Shaping a minibinder against a bacterial DUF488 protein

The target is a bacterial DUF488 domain-containing protein, or possibly one domain of it: MIRIKRLYDPAGEEDGYRILVDRLWPRGISKESARIDLWMKEIAPSADLRKWFCHDTAKWEEFTRHYTLELSEKREKLMEIKRLEREHQSVTLLYASKDTVHNQAQVLWQVLTEMAE

The starting design is a 94-residue minibinder: SKKKTEEEQLSEIGAALIRAHVRVTFQLLAAKIKDKSEKKQRKGLRKFAKSLLKIYTTKAMRRVIKRLKKKIKEPESRRIFLLFAEEFEKEAGQ

The site is mostly helical, formed by target residues from Trp60 to Leu78 and from around His102 to Ala116. The binder lays its second helix across it, with further contacts from its N-terminal loop and its third and fourth helices. All structures and outcomes here are computed rather than measured, with each effect drawn from comparing predicted interfaces. Each mutant is built on the best design so far, the incumbent, and judged against it.

The first mutant changes Leu17 to Gln and Gln27 to Arg in the binder's second helix, and predicted affinity falls sharply. Leu17 rests against the target's Thr68, Ser72 and Val111, while Gln27 only grazes its Gln110. The mutant cannot be placed reliably on the target. Making a nonpolar contact polar is the likelier cause, though the two substitutions are not separated.

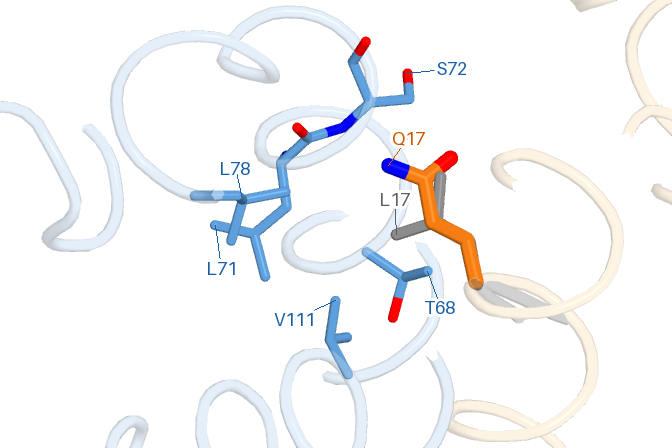
Leu17 to Gln, overlaid on the incumbent's pose, with the old side chain gray, the new one orange and target residues including Thr68, Ser72 and Val111 blue. The close-ups each come from a single predicted structure, whose polar contacts are dashed; the text goes by what most predictions agree on, which may be fewer bonds.

The binder bearing Leu17 to Phe and Arg19 to Lys is predicted to stick far worse than the incumbent, and its position becomes uncertain. Arg19 holds the target's Glu114 through packing, a salt bridge and a hydrogen bond to its backbone. Lysine keeps the charge but may not reproduce that grip, and phenylalanine may be too bulky for leucine's place. Either could be responsible.

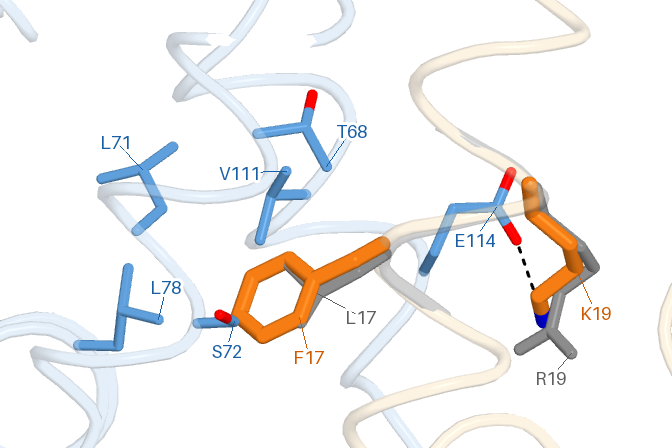
Leu17 to Phe and Arg19 to Lys, with target Thr68, Ser72, Val111 and Glu114.

Given Phe48 to Leu, the model expects diminished binding. Phe48, in the binder's third helix, lies against the target's Glu61, and with leucine no dependable complex emerges. The broad ring may supply packing, against the target or within the binder, that the smaller side chain cannot.

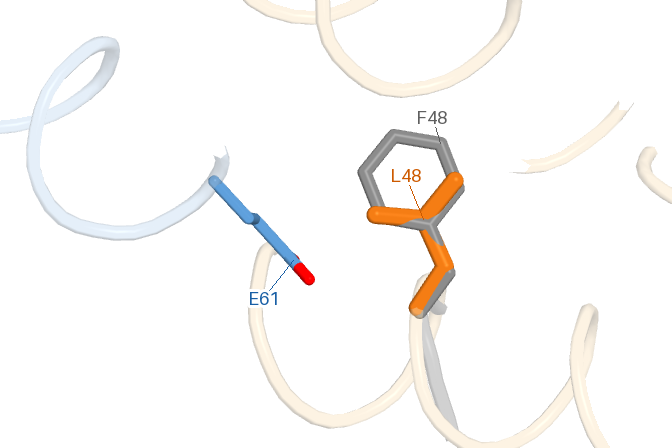
Phe48 to Leu, overlaid on the incumbent's pose beside target Glu61.

With His21 changed to Thr, the binder's predicted affinity drops steeply. His21 reaches from the second helix to the target's Thr64 and Arg65, whereas the mutant finds no convincing fit. Threonine is shorter and branches close to the backbone, so it may both fall short of those residues and suit the helix less well.

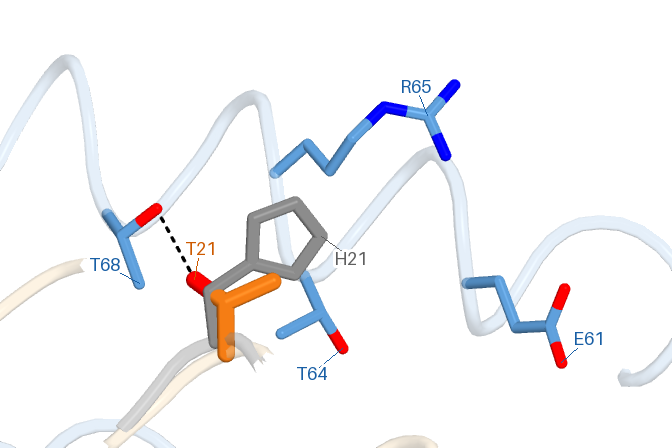
His21 to Thr, with target Glu61, Thr64, Arg65 and Thr68.

The mutant carrying Ile55 to Tyr is predicted to stick better than the incumbent, and takes its place. Both side chains lean from the third helix onto the target's Arg65, so the contacts alone do not explain the gain. An aromatic ring may simply be a better partner for arginine's flat, charged end.

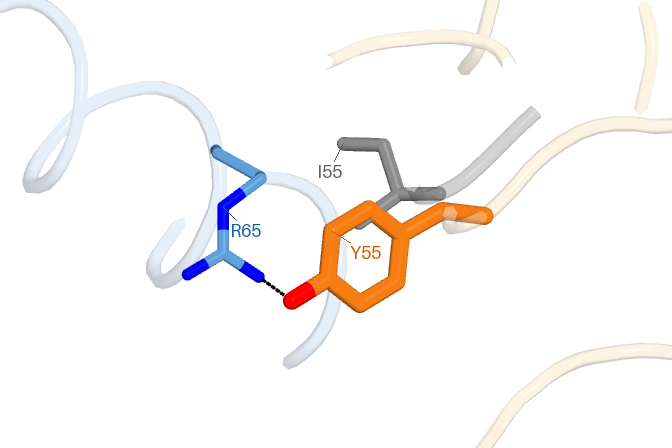
Ile55 to Tyr, with target Arg65.

Given Ala20 to Gln, expected binding is greatly diminished. Ala20 tucks its methyl group from the second helix against the target's Gln110 and Val111. Glutamine leaves the binder without a reliable placement, which suggests there is little room for a longer side chain.

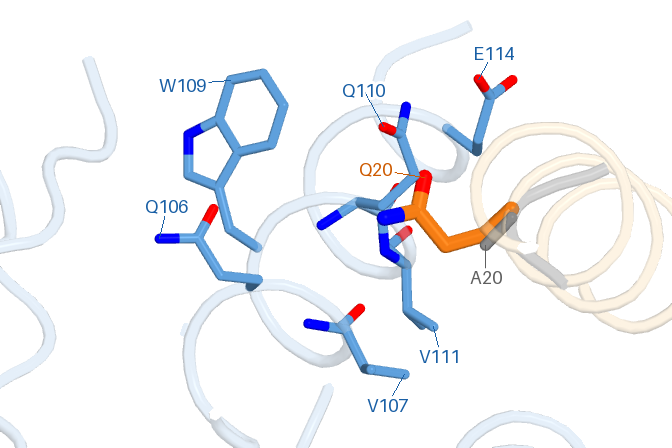
Ala20 to Gln, overlaid on the incumbent's pose near target Val107, Gln110, Val111 and Glu114.

The binder is next modified by Ile13 to Thr, and its predicted affinity falls. This second-helix position still touches the target's Arg75, but farther along, the binder's Val24 loses contact with the target's Val107. Threonine offers less nonpolar surface and may seat the helix less snugly.

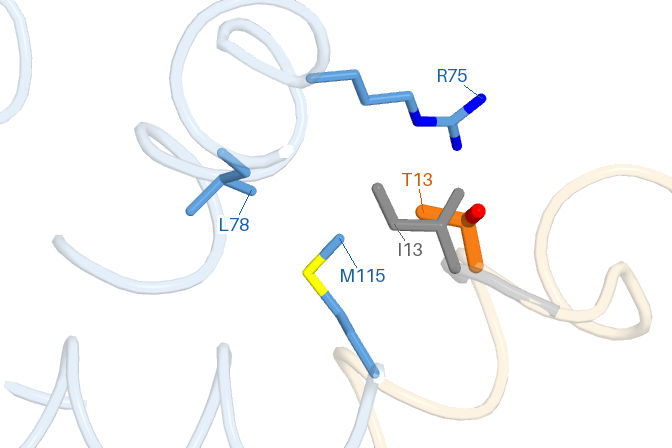
Ile13 to Thr, with target Arg75, Leu78 and Met115.

The binder bearing Arg23 to Asn and Val24 to Thr sticks far worse than the incumbent in the model. Arg23 lies along the target's Gln110 and forms a salt bridge with its Glu114; asparagine loses the bridge and only brushes Gln110. Val24 nestles among the target's Trp60, Thr64, Val107 and Gln110, of which threonine keeps just Trp60 and Thr64. Both second-helix positions give something up, so this mutant alone cannot assign the blame.

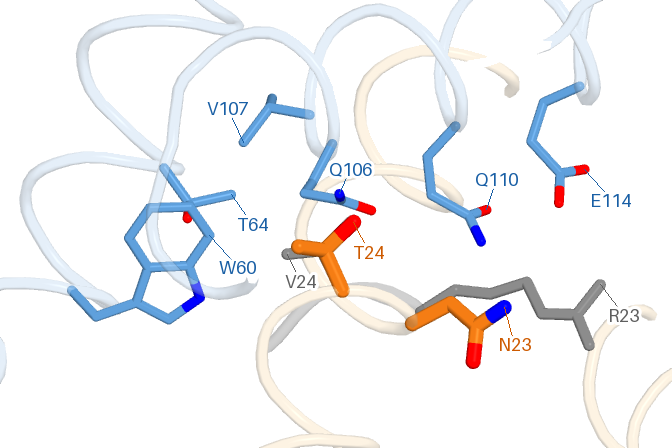
Arg23 to Asn and Val24 to Thr, with target Trp60, Thr64, Val107, Gln110 and Glu114.

Given Leu28 to Ser, the model expects much improved binding, and Ser28 joins Tyr55 in the incumbent. Leucine presses from the second helix on the target's Trp60, while serine only skims Trp60 and Glu61. Meanwhile the binder's Thr25 gains contact with the target's Thr64, and its Leu17 leaves the target's Thr68. These shifts do not obviously account for so large a gain, but a smaller, polar residue may let the helix settle more comfortably.

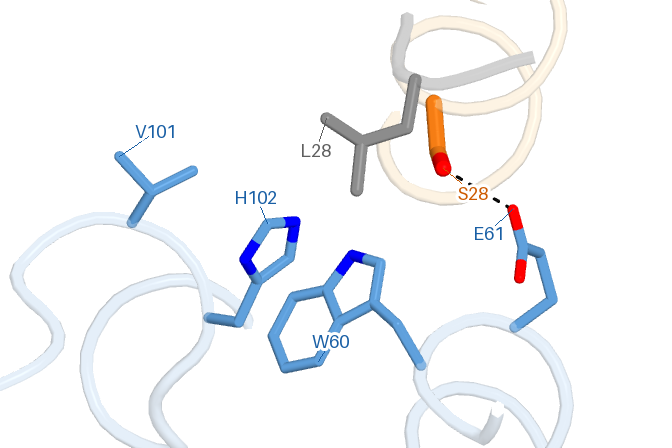
Leu28 to Ser, with target Trp60, Glu61, Val101 and His102.

Changing Val24 to Arg sends predicted affinity far down. In the incumbent, valine fits against the target's Trp60, Thr64 and Gln110, and with arginine the model cannot settle on an arrangement. A long, charged side chain probably does not fit this close-packed spot.

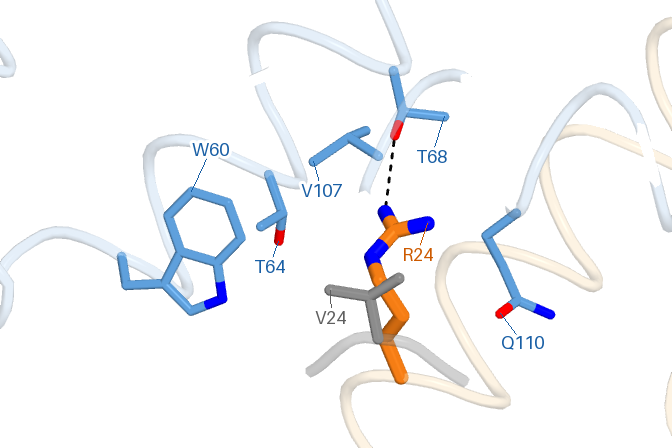
Val24 to Arg, with target Trp60, Thr64, Val107 and Gln110.

The mutant with Lys4 to Leu and Ile13 to Phe is predicted to hold the target better than the incumbent, and both substitutions are carried forward. In the binder's loop, position 4 trades a salt bridge with the target's Glu73 for packing against its Leu69, and the binder's Lys2 takes over the bridge. Phe13 keeps isoleucine's contact with the target's Arg75 and also reaches Ser72, Leu78 and Met115. The binder's Leu17 returns to the target's Thr68 too. The ring's wider coverage is an appealing explanation, but the credit belongs to the pair.

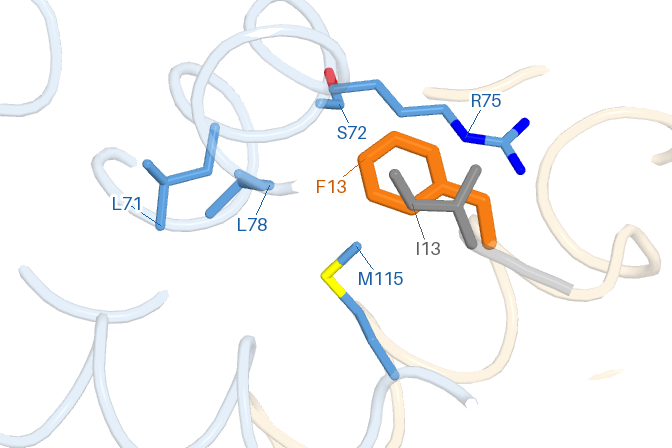
Ile13 to Phe, with target Leu71, Ser72, Arg75, Leu78 and Met115.

Given Ala20 to Lys, the model expects far weaker binding. Alanine's close fit against the target's Gln110 and Val111 gives way to an unresolved complex. Lysine might seem a partner for the target's nearby Glu114, but as with glutamine, size appears to be the obstacle.

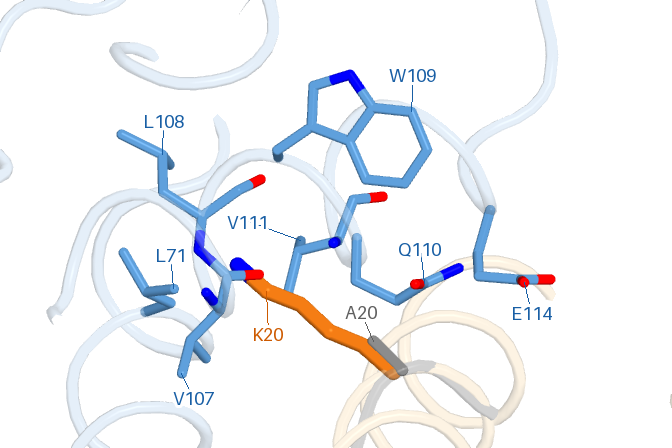
Ala20 to Lys, overlaid on the incumbent's pose near target Val107, Gln110, Val111 and Glu114.

When the binder is modified by Ser28 to Asn, predicted affinity holds about steady, and serine stays. Serine now lightly touches the target's Trp60 and His102, whereas asparagine packs against the first and hydrogen-bonds to the second. The added contacts bring no clear benefit, suggesting that either compact, polar residue will do.

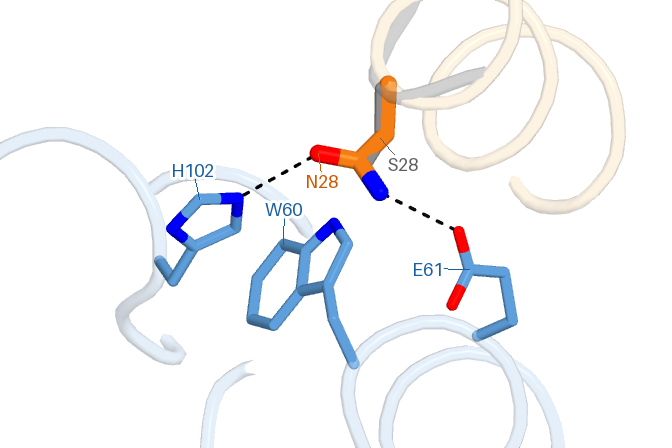
Ser28 to Asn, with target Trp60, Glu61 and His102.

The binder bearing Ala16 to Leu and Ala20 to Lys is predicted to stick far worse than the incumbent. Ala16 normally sits against the target's Glu114 and Met115, one helical turn from Ala20. The mutant docks differently, with Lys20 forming a salt bridge to the target's Asp48 and Leu16 just reaching its Trp52. Lys20 is already damaging alone, so this says little about Leu16.

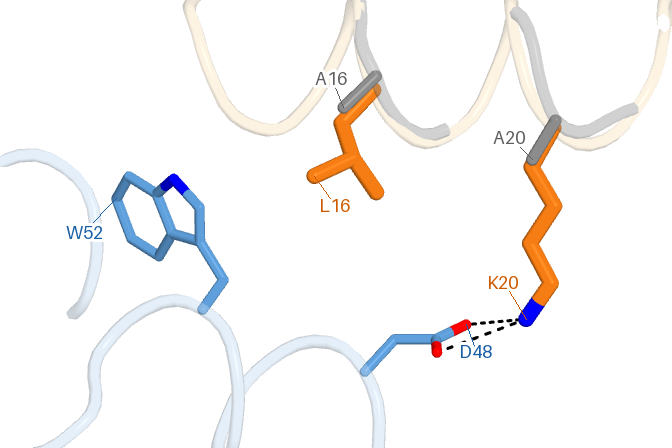
Ala16 to Leu and Ala20 to Lys, with the incumbent overlaid on the mutant's pose near target Asp48 and Trp52.

Given Arg23 to His and Leu68 to Phe, expected binding is essentially unaltered, and neither is kept. His23 stays against the target's Gln110 but gives up the salt bridge to Glu114. In the binder's fourth helix, Leu68 grazes that same glutamate, while Phe68 makes no consistent target contact. The binder's Lys2 and Leu4 also let go of the target's Glu73 and Leu69. Unless the substitutions offset each other, these contacts seem dispensable.

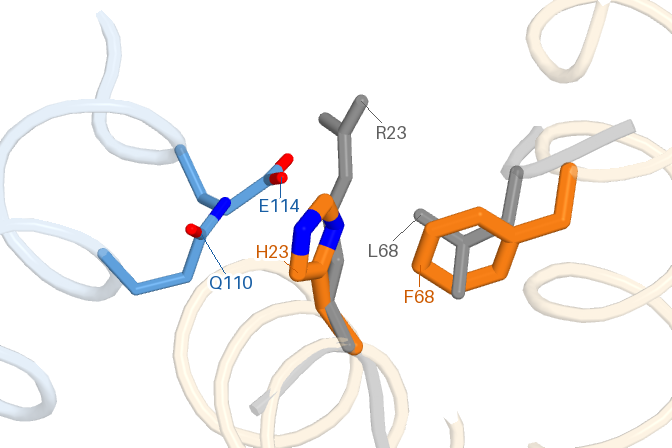
Arg23 to His and Leu68 to Phe, with target Gln110 and Glu114.

With Arg23 changed to Thr, predicted affinity stays roughly level, and the incumbent stands. Threonine also keeps contact with the target's Gln110 without bridging to Glu114, perhaps at little cost because the binder's Arg19 and Lys71 already pair with that residue. This points to Val24 to Thr as the likelier culprit in the earlier double mutant, although Asn23 is never tested alone.

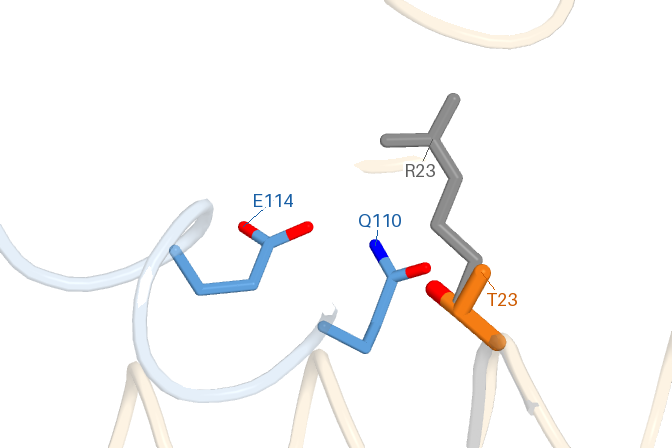
Arg23 to Thr, with target Gln110 and Glu114.

The binder carrying Ala20 to Glu is modelled as sticking far worse than the incumbent. In place of alanine's packing against the target's Gln110 and Val111, there is no trustworthy docking. Neutral, positive and negative replacements all fare badly here, which implicates size more than charge.

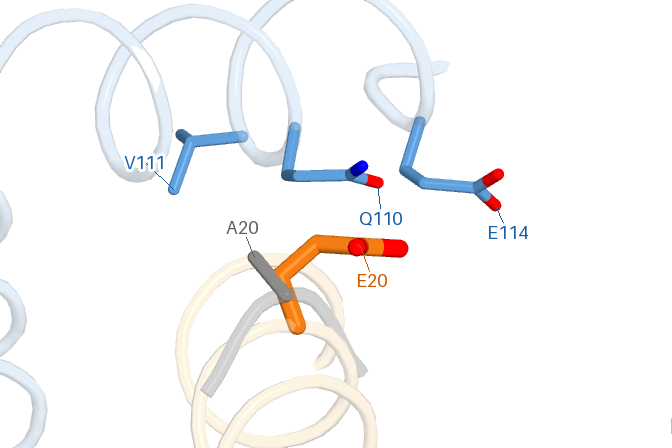
Ala20 to Glu, with target Gln110, Val111 and Glu114.

The best design overall carries Lys4 to Leu, Ile13 to Phe, Leu28 to Ser and Ile55 to Tyr. Its interface is confidently predicted and ranks far above that of the start. Its sequence is: SKKLTEEEQLSEFGAALIRAHVRVTFQSLAAKIKDKSEKKQRKGLRKFAKSLLKYYTTKAMRRVIKRLKKKIKEPESRRIFLLFAEEFEKEAGQ

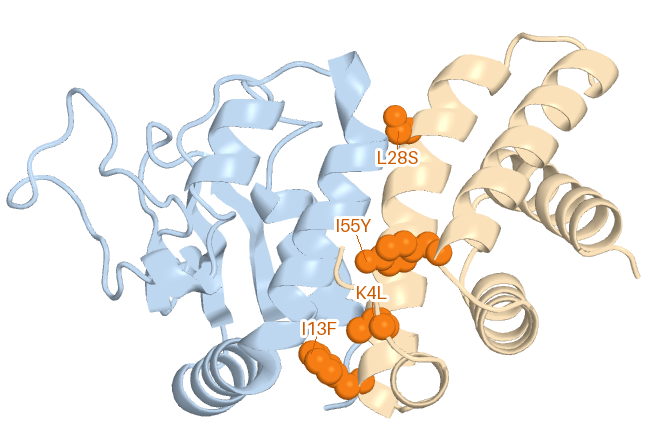
The whole final complex, with the target pale blue, the binder pale orange and side chains that differ from the start as orange spheres.

Against this target, the predictions favor a binder whose second helix lies close to the surface. That means alanine at position 20 against the target's Gln110 and Val111, a compact nonpolar valine at 24 beside its Trp60, and histidine at 21 over its Thr64 and Arg65. The binder's Ala16, Leu17 and Arg19 also look worth keeping, though they are changed only in double mutants.

Around that core, the favored design has tyrosine at 55 against the target's Arg65, and phenylalanine at 13 near its Leu78 and Met115 together with leucine at 4. Phenylalanine does better than leucine at 48, although it makes no target contact in the final complex. Position 28 prefers a small polar residue to leucine, and position 23 can do without its charge. The predictions disfavor threonine at 13 or 21, arginine at 24 and, most consistently, a long side chain at 20, whatever its charge.